# Mutating a nanobody against a bacterial hydrogenase subunit D domain protein

The target is the F420-non-reducing hydrogenase iron-sulfur subunit D domain-containing protein from Bacteria.

Target sequence: MKFNTVPKLTLFHCLNSFEEPSSPIDGCEVKTVRMACSSMTKDVHLLRAFEAGADAVLVLVCPGKSCRHAEGSLRASKRVDYVKTILDSIGMDGRRLNIFNTTAKDKGAITKIIQNTLLDLQTLGPNPALNHLN

Starting nanobody, numbered sequentially along its chain: QVQLVESGGGLVQAGDSLRLSCAASGLTVSSSIVGWFRQAPGREREFVASIWARTGRTYGTDSVKGRFAISRDNAKNTMYLQMNSLKPEDTAVYYCAAVPFLEDDGVKLYWGQGTQVTVSS

Predicted complex (target, then binder):
């Protein structure tokens, strides 16, 4: 199945993990959800992003102590892993959801993460919940 | 306490139709991702079709597209799988499943006990 429009990405992030680039990234539509601490993104928020039509969801967690509690990044990764198993079980494929440690100053890393996500979407195709079975 | 109860399975011939029902308690179908899965003997459980909580959008695996339809009745807290043009390859135990959106308890996938569908040639 091919995209009729550009892929839609939803990025959950904090102030320290992501800075909006000065120009749009070609080949996708990016929606950002800025949080005080993105390691606290709840599993319901991840699923609602897909319900709203995201083709992929990224959780960008800063590596510094300012956004992380002692086990915040580890618990966020475990939460993402669990939601991936739910996505697999409901026919969405868990590869649509990923978590990364990022800093806003490393714009090259952010760009590469998005490019790799777009490569994955070439195989996965658009969010199947946007195409009616009935 | 969450309970999902399937009904409507049985033995039919190829080309026949069946309608499966899944009655839910302890969760609200209209605020859940709900769906159907199936497992044939010796195979892994596979996704069949689902309907999403708020949007009501549906999707299904390619092998059932055009033959199966998923729906829900929010007033009865029940979901359905209408299976048309059944093939022997559709023979499986069919499970309903739900992912309720519970802010306090997190996300969890709940399963019914299953109902057998057998399609003879």
């Amino acid at each position: 199945m091919k995209f009729n429009t550009v892929p839609k990405l939803t990025l959950f992030h904090c102030l320290n993990s992501f800075e909006e680039p000065s120009s749009p990234i070609d080949g996708c539509e990016v929606k950002t959800v800025r949080m005080a601490c993105s390691s606290m993104t709840k599993d319901v928020h991840l699923l609602r992003a897909f319900e709203a039509g995201a083709d992929a969801v990224l959780v960008l967690v800063c590596p510094g102590k300012s956004c992380r509690h002692a086990e915040g990044s580890l618990r966020a990764s475990k939460r993402v892993d669990y939601v991936k198993t739910i996505l697999d079980s409901i026919g969405m494929d868990g590869r649509r959801l990923n978590i990364f440690n990022t800093t806003a100053k490393d714009k090259g890393a952010i760009t590469k993460i998005i490019q790799n996500t777009l490569l994955d979407l070439q195989t996965l195709g658009p969010n199947p919940a946007l195409n009616h079975l009935n | 306490q969450v309970q999902l109860v399937e009904s409507g399975g049985g033995l039919v011939q190829a080309g026949d139709s069946l309608r499966l029902s899944c009655a839910a308690s302890g969760l609200t179908v209209s605020s859940s991702i709900v769906g159907w899965f199936r497992q044939a003997p010796g195979r892994e459980r596979e996704f069949v079709a689902s309907i999403w909580a708020r949007t009501g959008r549906t999707y299904g695996t390619d092998s059932v597209k055009g033959r199966f339809a998923i729906s829900r009745d929010n007033a009865k807290n029940t979901m359905y799988l209408q299976m048309n043009s059944l093939k022997p390859e559709d023979t499986a135990v069919y499970y309903c499943a739900a992912v309720p959106f519970l802010e306090d308890d997190g996300v969890k996938l709940y399963w019914g006990q299953g109902t057998q569908v057998t399609v003879s040639s």

Every structure and every change in binding described here comes from computation, not from measurement.

1. The first design combines T55P and R57V in CDR2 with F101A and L109I in CDR3, and predicted binding is far weaker than for the starting nanobody, which remains the reference. Originally, Thr55 rests against target Glu51, Arg57 against target Ala129 and His132, and Phe101 against target Val44, Leu47 and Arg48, while Leu109 is peripheral. The mutant cannot be placed reliably on the target. Losing the aromatic ring or constraining the loop with proline could be responsible, but the effects cannot be separated.

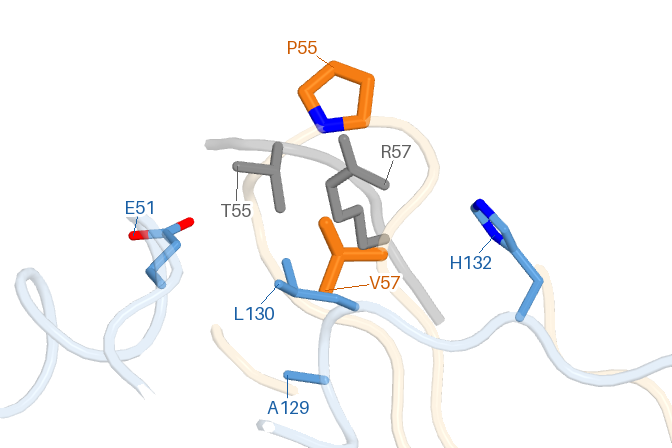
Binder mutations R57V and T55P appear near target Glu51, Ala129 and His132, with old side chains gray, new ones orange and target residues blue. Here and below, any dashes link polar atoms that lie close in one sampled model; the description keeps to bonds found in a majority of the models.

2. R57K and Y59D in CDR2, with F101G and K108R in CDR3, are strongly disfavored by the calculation. In the reference, Tyr59 hydrogen-bonds to the backbone of target Ile90 and lies against that residue and target Gly91, Met92, Pro128 and Ala129. No dependable complex emerges for the mutant. Plausibly, aspartate suits this nonpolar patch poorly, and glycine gives up the packing of binder Phe101.

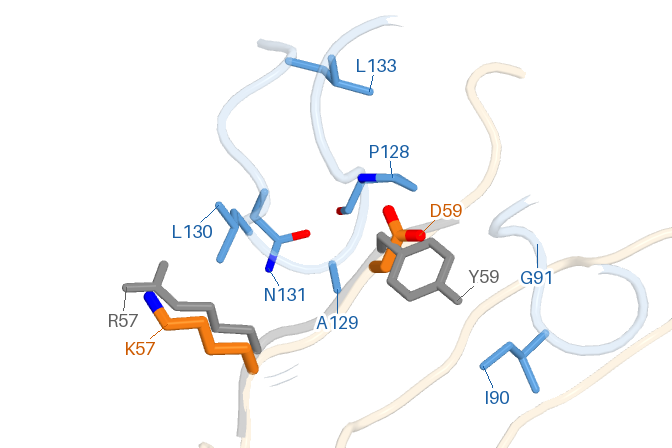
Binder mutations Y59D and R57K are shown with target Ile90, Gly91, Pro128 and Ala129.

3. With W52F alone, in CDR2, the modelled interface improves greatly, and this design becomes the reference. Tryptophan contacts target Phe50, Glu51, Ile90, Met92 and Ala129; phenylalanine keeps Glu51, Met92 and Ala129 in this model. Nearby, binder Arg54 exchanges a backbone hydrogen bond to target Glu51 for a salt bridge with it. The smaller ring may let the loop settle better, even though it touches less of the target.

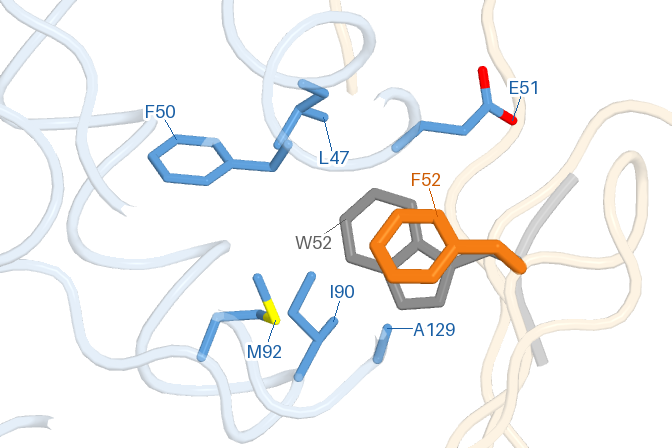
Binder mutation W52F is shown among target Phe50, Glu51, Ile90, Met92 and Ala129.

4. L109I, in CDR3, leaves predicted affinity about the same and is not kept. Leucine only grazes target Tyr82, Ile86 and Ser89, whereas isoleucine sits firmly against Ile86. Reshaping this peripheral hydrophobic side chain apparently adds little.

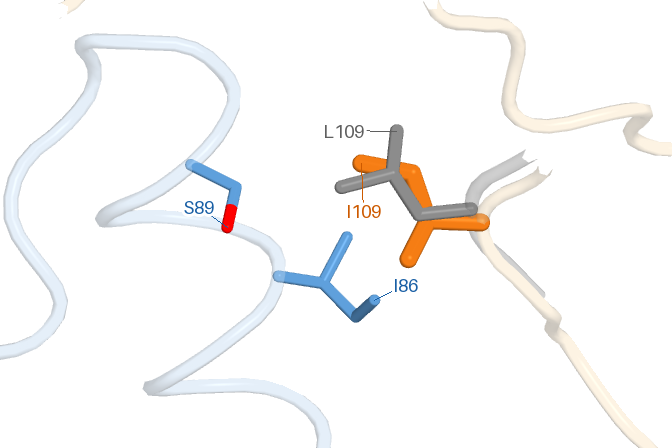
Binder mutation L109I is shown beside target Ile86 and Ser89.

5. T58A, in CDR2, gives stronger predicted binding and is carried into the new reference. Both threonine and alanine lightly brush target Pro128, Ala129 and Leu133, and alanine also approaches target Asn131. Elsewhere, binder Ile33 gains contact with target Leu47. The local contacts do not explain the gain, which may come from a small shift in how the nanobody sits.

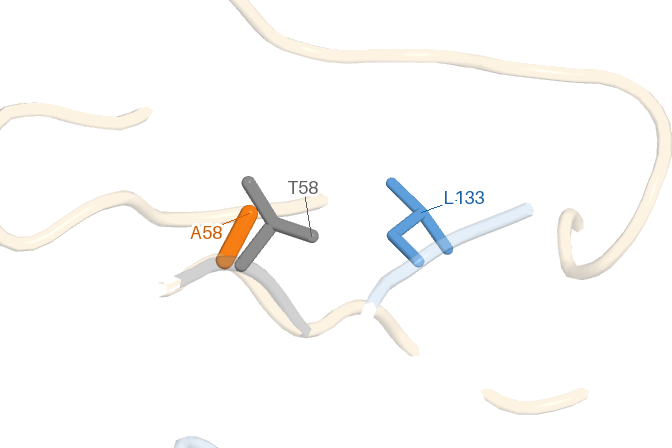
Binder mutation T58A is shown next to target Leu133.

6. The CDR2 mutation R54I makes the nanobody far less likely to bind, by the model. Arginine forms a salt bridge with target Glu51, although it lies near the like charge of target Arg48. Isoleucine lies against both and makes a backbone hydrogen bond to Glu51, while binder Arg57 loses its hold on target Glu51 and Ala129. The charge pairing seems to be worth more than the new packing and any relief from repulsion.

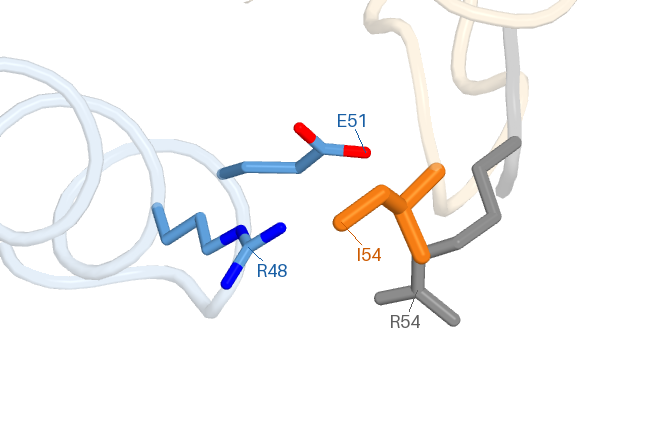
Binder mutation R54I is shown with target Arg48 and Glu51.

7. When S50K and G56T in CDR2 join V99N and G106N in CDR3, predicted affinity is much lower. The nanobody adopts a different pose, with Lys50 hydrogen-bonding to target Asn127, Ala129 and Asn131, and Thr56 meeting target Met1. Gone are the packing of Val99 against target Ile86 and the backbone bond from Gly106 to target Asp43. The new contacts apparently fail to replace the old arrangement, though no single mutation can be blamed.

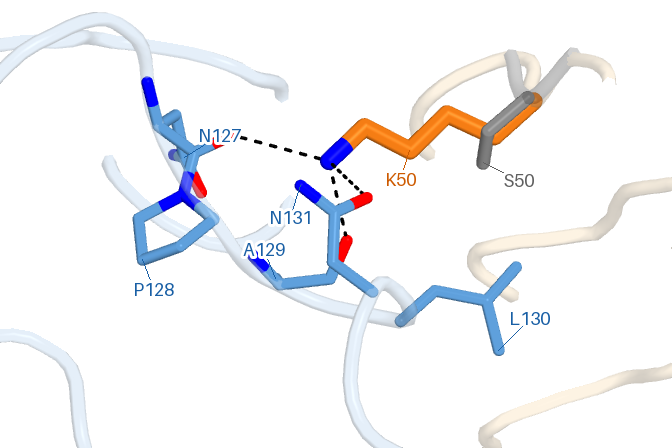
Binder mutation S50K is shown near target Asn127, Ala129, Leu130 and Asn131, with the old binder laid onto the new pose.

8. The calculation is essentially indifferent to D105G in CDR3, so the reference stands. Aspartate forms a salt bridge with target Arg79 but sits near the negative target Asp43. Glycine removes both interactions and bonds backbone to backbone with target Asp43 and Val44. The gains and losses may simply cancel.

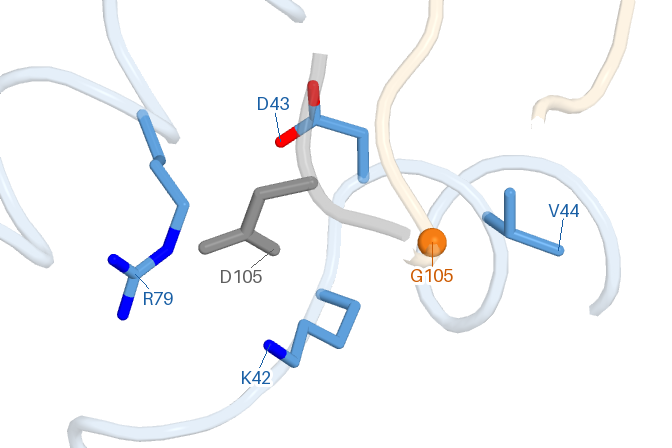
Binder mutation D105G is shown with target Asp43, Val44 and Arg79.

9. Y59W in CDR2 comes with D105G, G106S and V107T in CDR3. Predicted affinity is higher, and all four enter the reference. Trp59 keeps tyrosine's hydrogen bond to the target Ile90 backbone and most of its packing. Gly105 again pairs with the backbone of target Asp43 and Val44, while Ser106 loses glycine's bond to Asp43. Thr107 retains valine's contacts with target Asp43 and Leu47, but not Val44 or Tyr82. A broader ring may suit the nonpolar patch, but the credit belongs to the combination, and D105G alone is neutral.

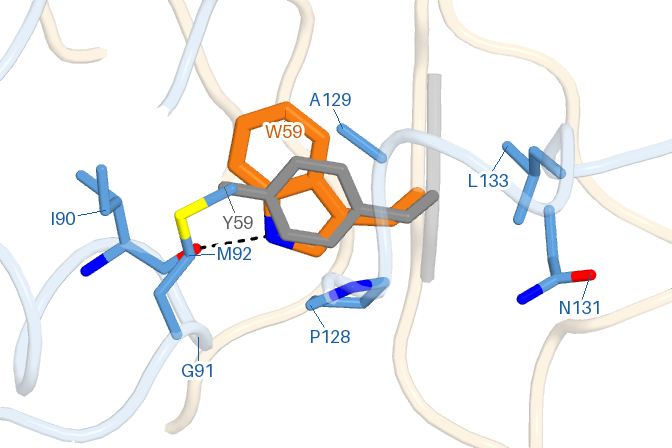
Binder mutation Y59W is shown among target Ile90, Met92, Pro128 and Ala129.

10. The modelled interface deteriorates with F52V in CDR2. In the current reference, phenylalanine reaches target Phe50, Glu51, Met92 and Ala129, but valine reaches only Glu51. Binder Ser50 gains contacts with target Ile90, without making up the difference. Smaller is therefore not always better here: phenylalanine seems to fit between an oversized tryptophan and an undersized valine.

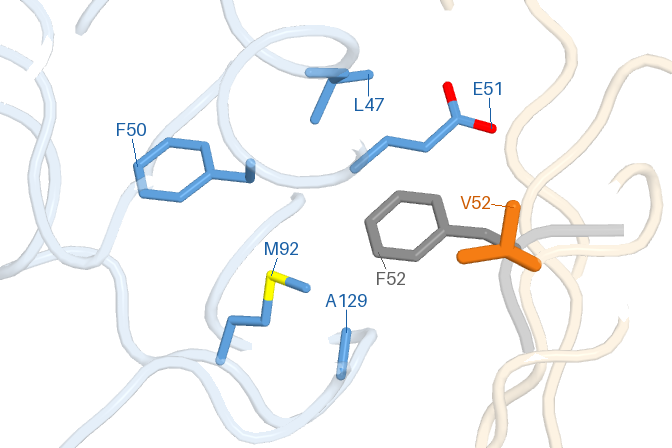
Binder mutation F52V is shown with target Phe50, Glu51, Met92 and Ala129.

11. S50K and F52H in CDR2, together with T107M and L109S in CDR3, make predicted binding far weaker. The model finds no trustworthy placement, so the new contacts are unknown. Possible causes include a more polar ring replacing Phe52 beside target Met92, a charge near target Ile90, and a longer side chain where Thr107 meets target Asp43 and Leu47.

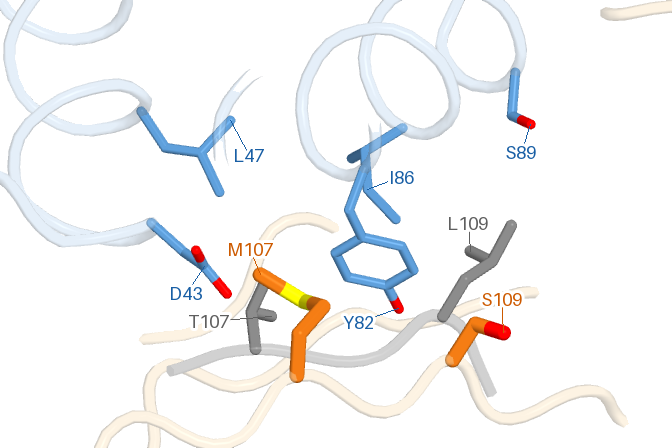
Binder mutations T107M and L109S are shown near target Asp43, Leu47, Tyr82 and Ile86, with the variant laid onto the earlier design's pose.

12. A58S, in CDR2, is neither favored nor disfavored by the calculation, and alanine stays. Serine turns a glancing contact with target Leu133 into hydrogen bonding with its backbone. Such bonds can bring little net benefit, perhaps because the partners must first give up bonds to water.

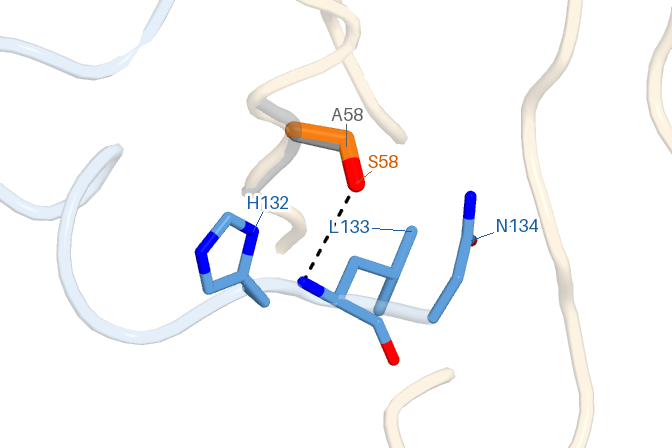
Binder mutation A58S is shown beside target His132, Leu133 and Asn134.

13. A design carrying S50G, F52H and G56L in CDR2 and L102V in CDR3 is much less likely to bind, by the model. His52 keeps only target Glu51 among phenylalanine's partners. Gly50 makes no lasting contact, and Leu56 and Val102 only skim the target. Binder Gly105 also loses its backbone bonds to target Asp43 and Val44. The lost packing at position 52 echoes F52V, although the other mutations may contribute.

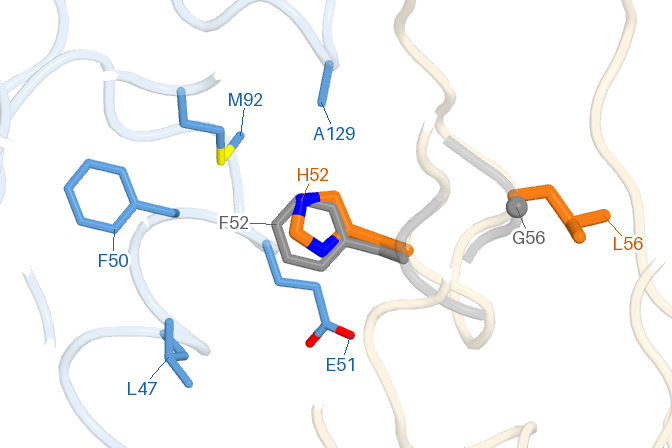
Binder mutations F52H and G56L are shown with target Phe50, Glu51, Met92 and Ala129.

14. G56D and R57H in CDR2, plus F101L and D104P in CDR3, lower predicted affinity. Asp56 stays clear of the target, His57 loses arginine's contacts with target Leu130 and His132, and Leu101 no longer reaches target Val44. Pro104 packs more closely against target Lys42, but the binder's Arg54 salt bridge and Gly105 backbone bonds disappear. Shorter side chains and a stiffer loop could both play a part.

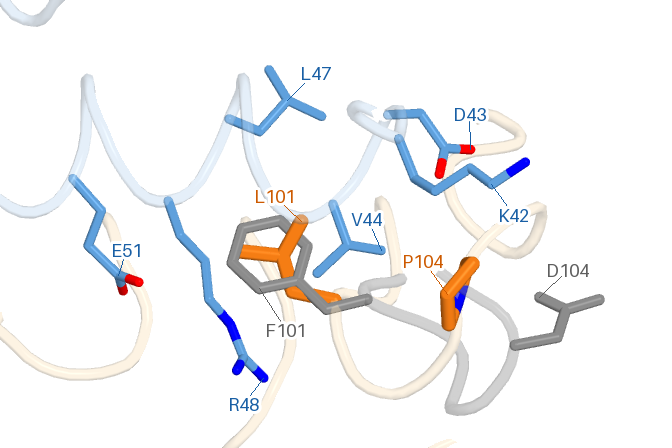
Binder mutations F101L and D104P are shown with target Lys42, Val44, Leu47 and Arg48.

15. Predicted binding holds about steady with K108H in CDR3, which is not adopted. Lysine and histidine each make only marginal contact with target Tyr82, suggesting that neither contributes much.

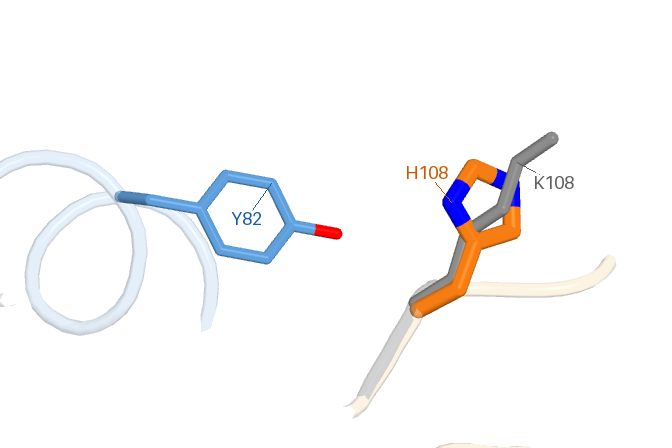
Binder mutation K108H is shown next to target Tyr82.

16. T107H, in CDR3, is disfavored by the calculation. Threonine makes a backbone hydrogen bond to target Asp43 and rests against target Leu47. Histidine still touches Asp43, but trades those interactions for contact with target Val44 and a backbone bond to target Tyr82. Binder Gly105 loses its backbone pairing as well, so the bulkier ring may be displacing the loop.

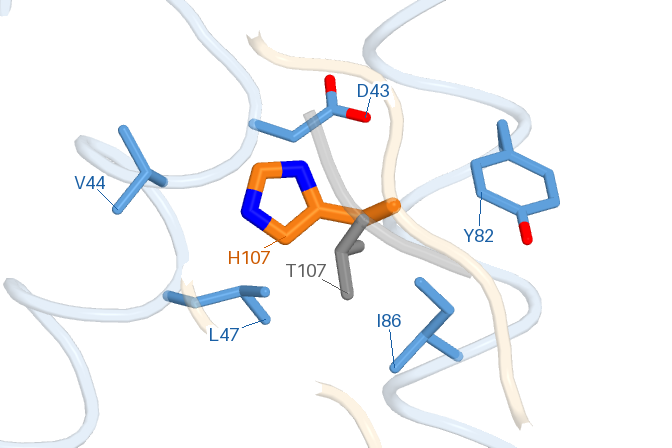
Binder mutation T107H is shown among target Asp43, Val44, Leu47 and Tyr82.

17. With S50L in CDR2, predicted affinity hardly moves, and the reference is unchanged. Leucine presses against target Ile90, which serine only brushes, but binder Ile33 loses contact with target Leu47 and Ile90. The new hydrophobic packing appears to substitute for the old.

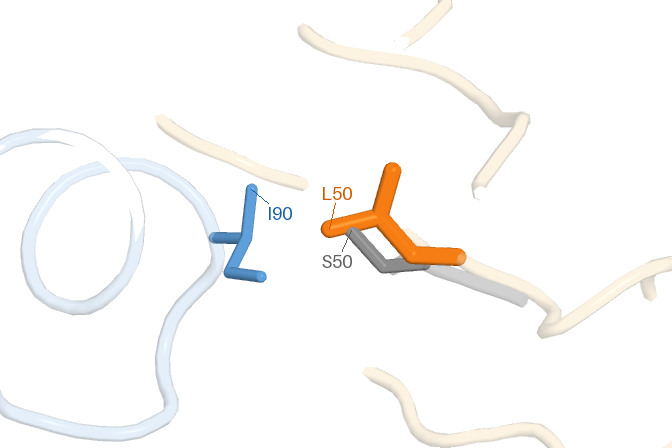
Binder mutation S50L is shown beside target Ile90.

The best design overall is design 9, which carries W52F, T58A, Y59W, D105G, G106S and V107T. Its predicted binding is far stronger than that of the starting nanobody, and its interface is modelled with confidence.

Final sequence: QVQLVESGGGLVQAGDSLRLSCAASGLTVSSSIVGWFRQAPGREREFVASIFARTGRAWGTDSVKGRFAISRDNAKNTMYLQMNSLKPEDTAVYYCAAVPFLEDGSTKLYWGQGTQVTVSS

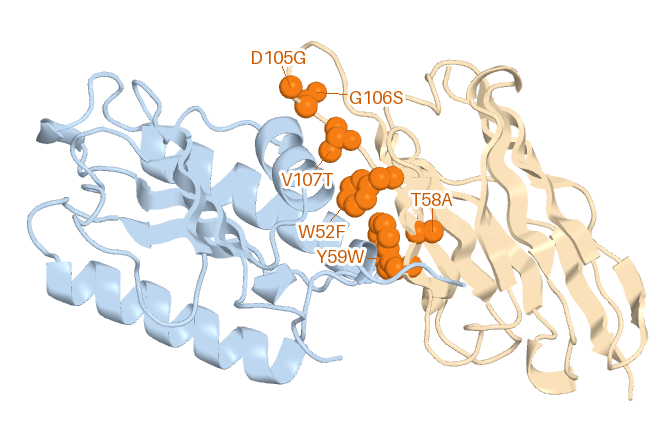
The whole final complex is shown with the target pale blue, the binder pale orange and side chains that differ from the start as orange spheres.

Against this target, the predictions favor aromatic CDR2 side chains on the nonpolar surface around target Ile90, Met92 and Ala129. Binder position 52 does better with phenylalanine than with tryptophan or valine. Position 59 is served by a ring that can also hydrogen-bond to the target Ile90 backbone, with tryptophan in the best combination. The predictions also favor arginine at binder position 54, paired with target Glu51, and a small alanine or serine at 58. Binder Ile33, Phe37, Phe47 and Arg57 supply surrounding packing.

In CDR3, the favored arrangement has Gly105 against the backbone of target Asp43 and Val44, and a compact residue such as threonine at 107. It retains Val99 on target Ile86 and Phe101 on target Val44, Leu47 and Arg48, although the evidence for those two comes only from combined mutations. The calculations argue against losing the Arg54 salt bridge, shrinking Phe52 or placing a bulky histidine at 107 and, less certainly, against lysine at 50 or aspartate at 59. Extra contacts at binder positions 50, 58 and 109 do not by themselves raise predicted affinity.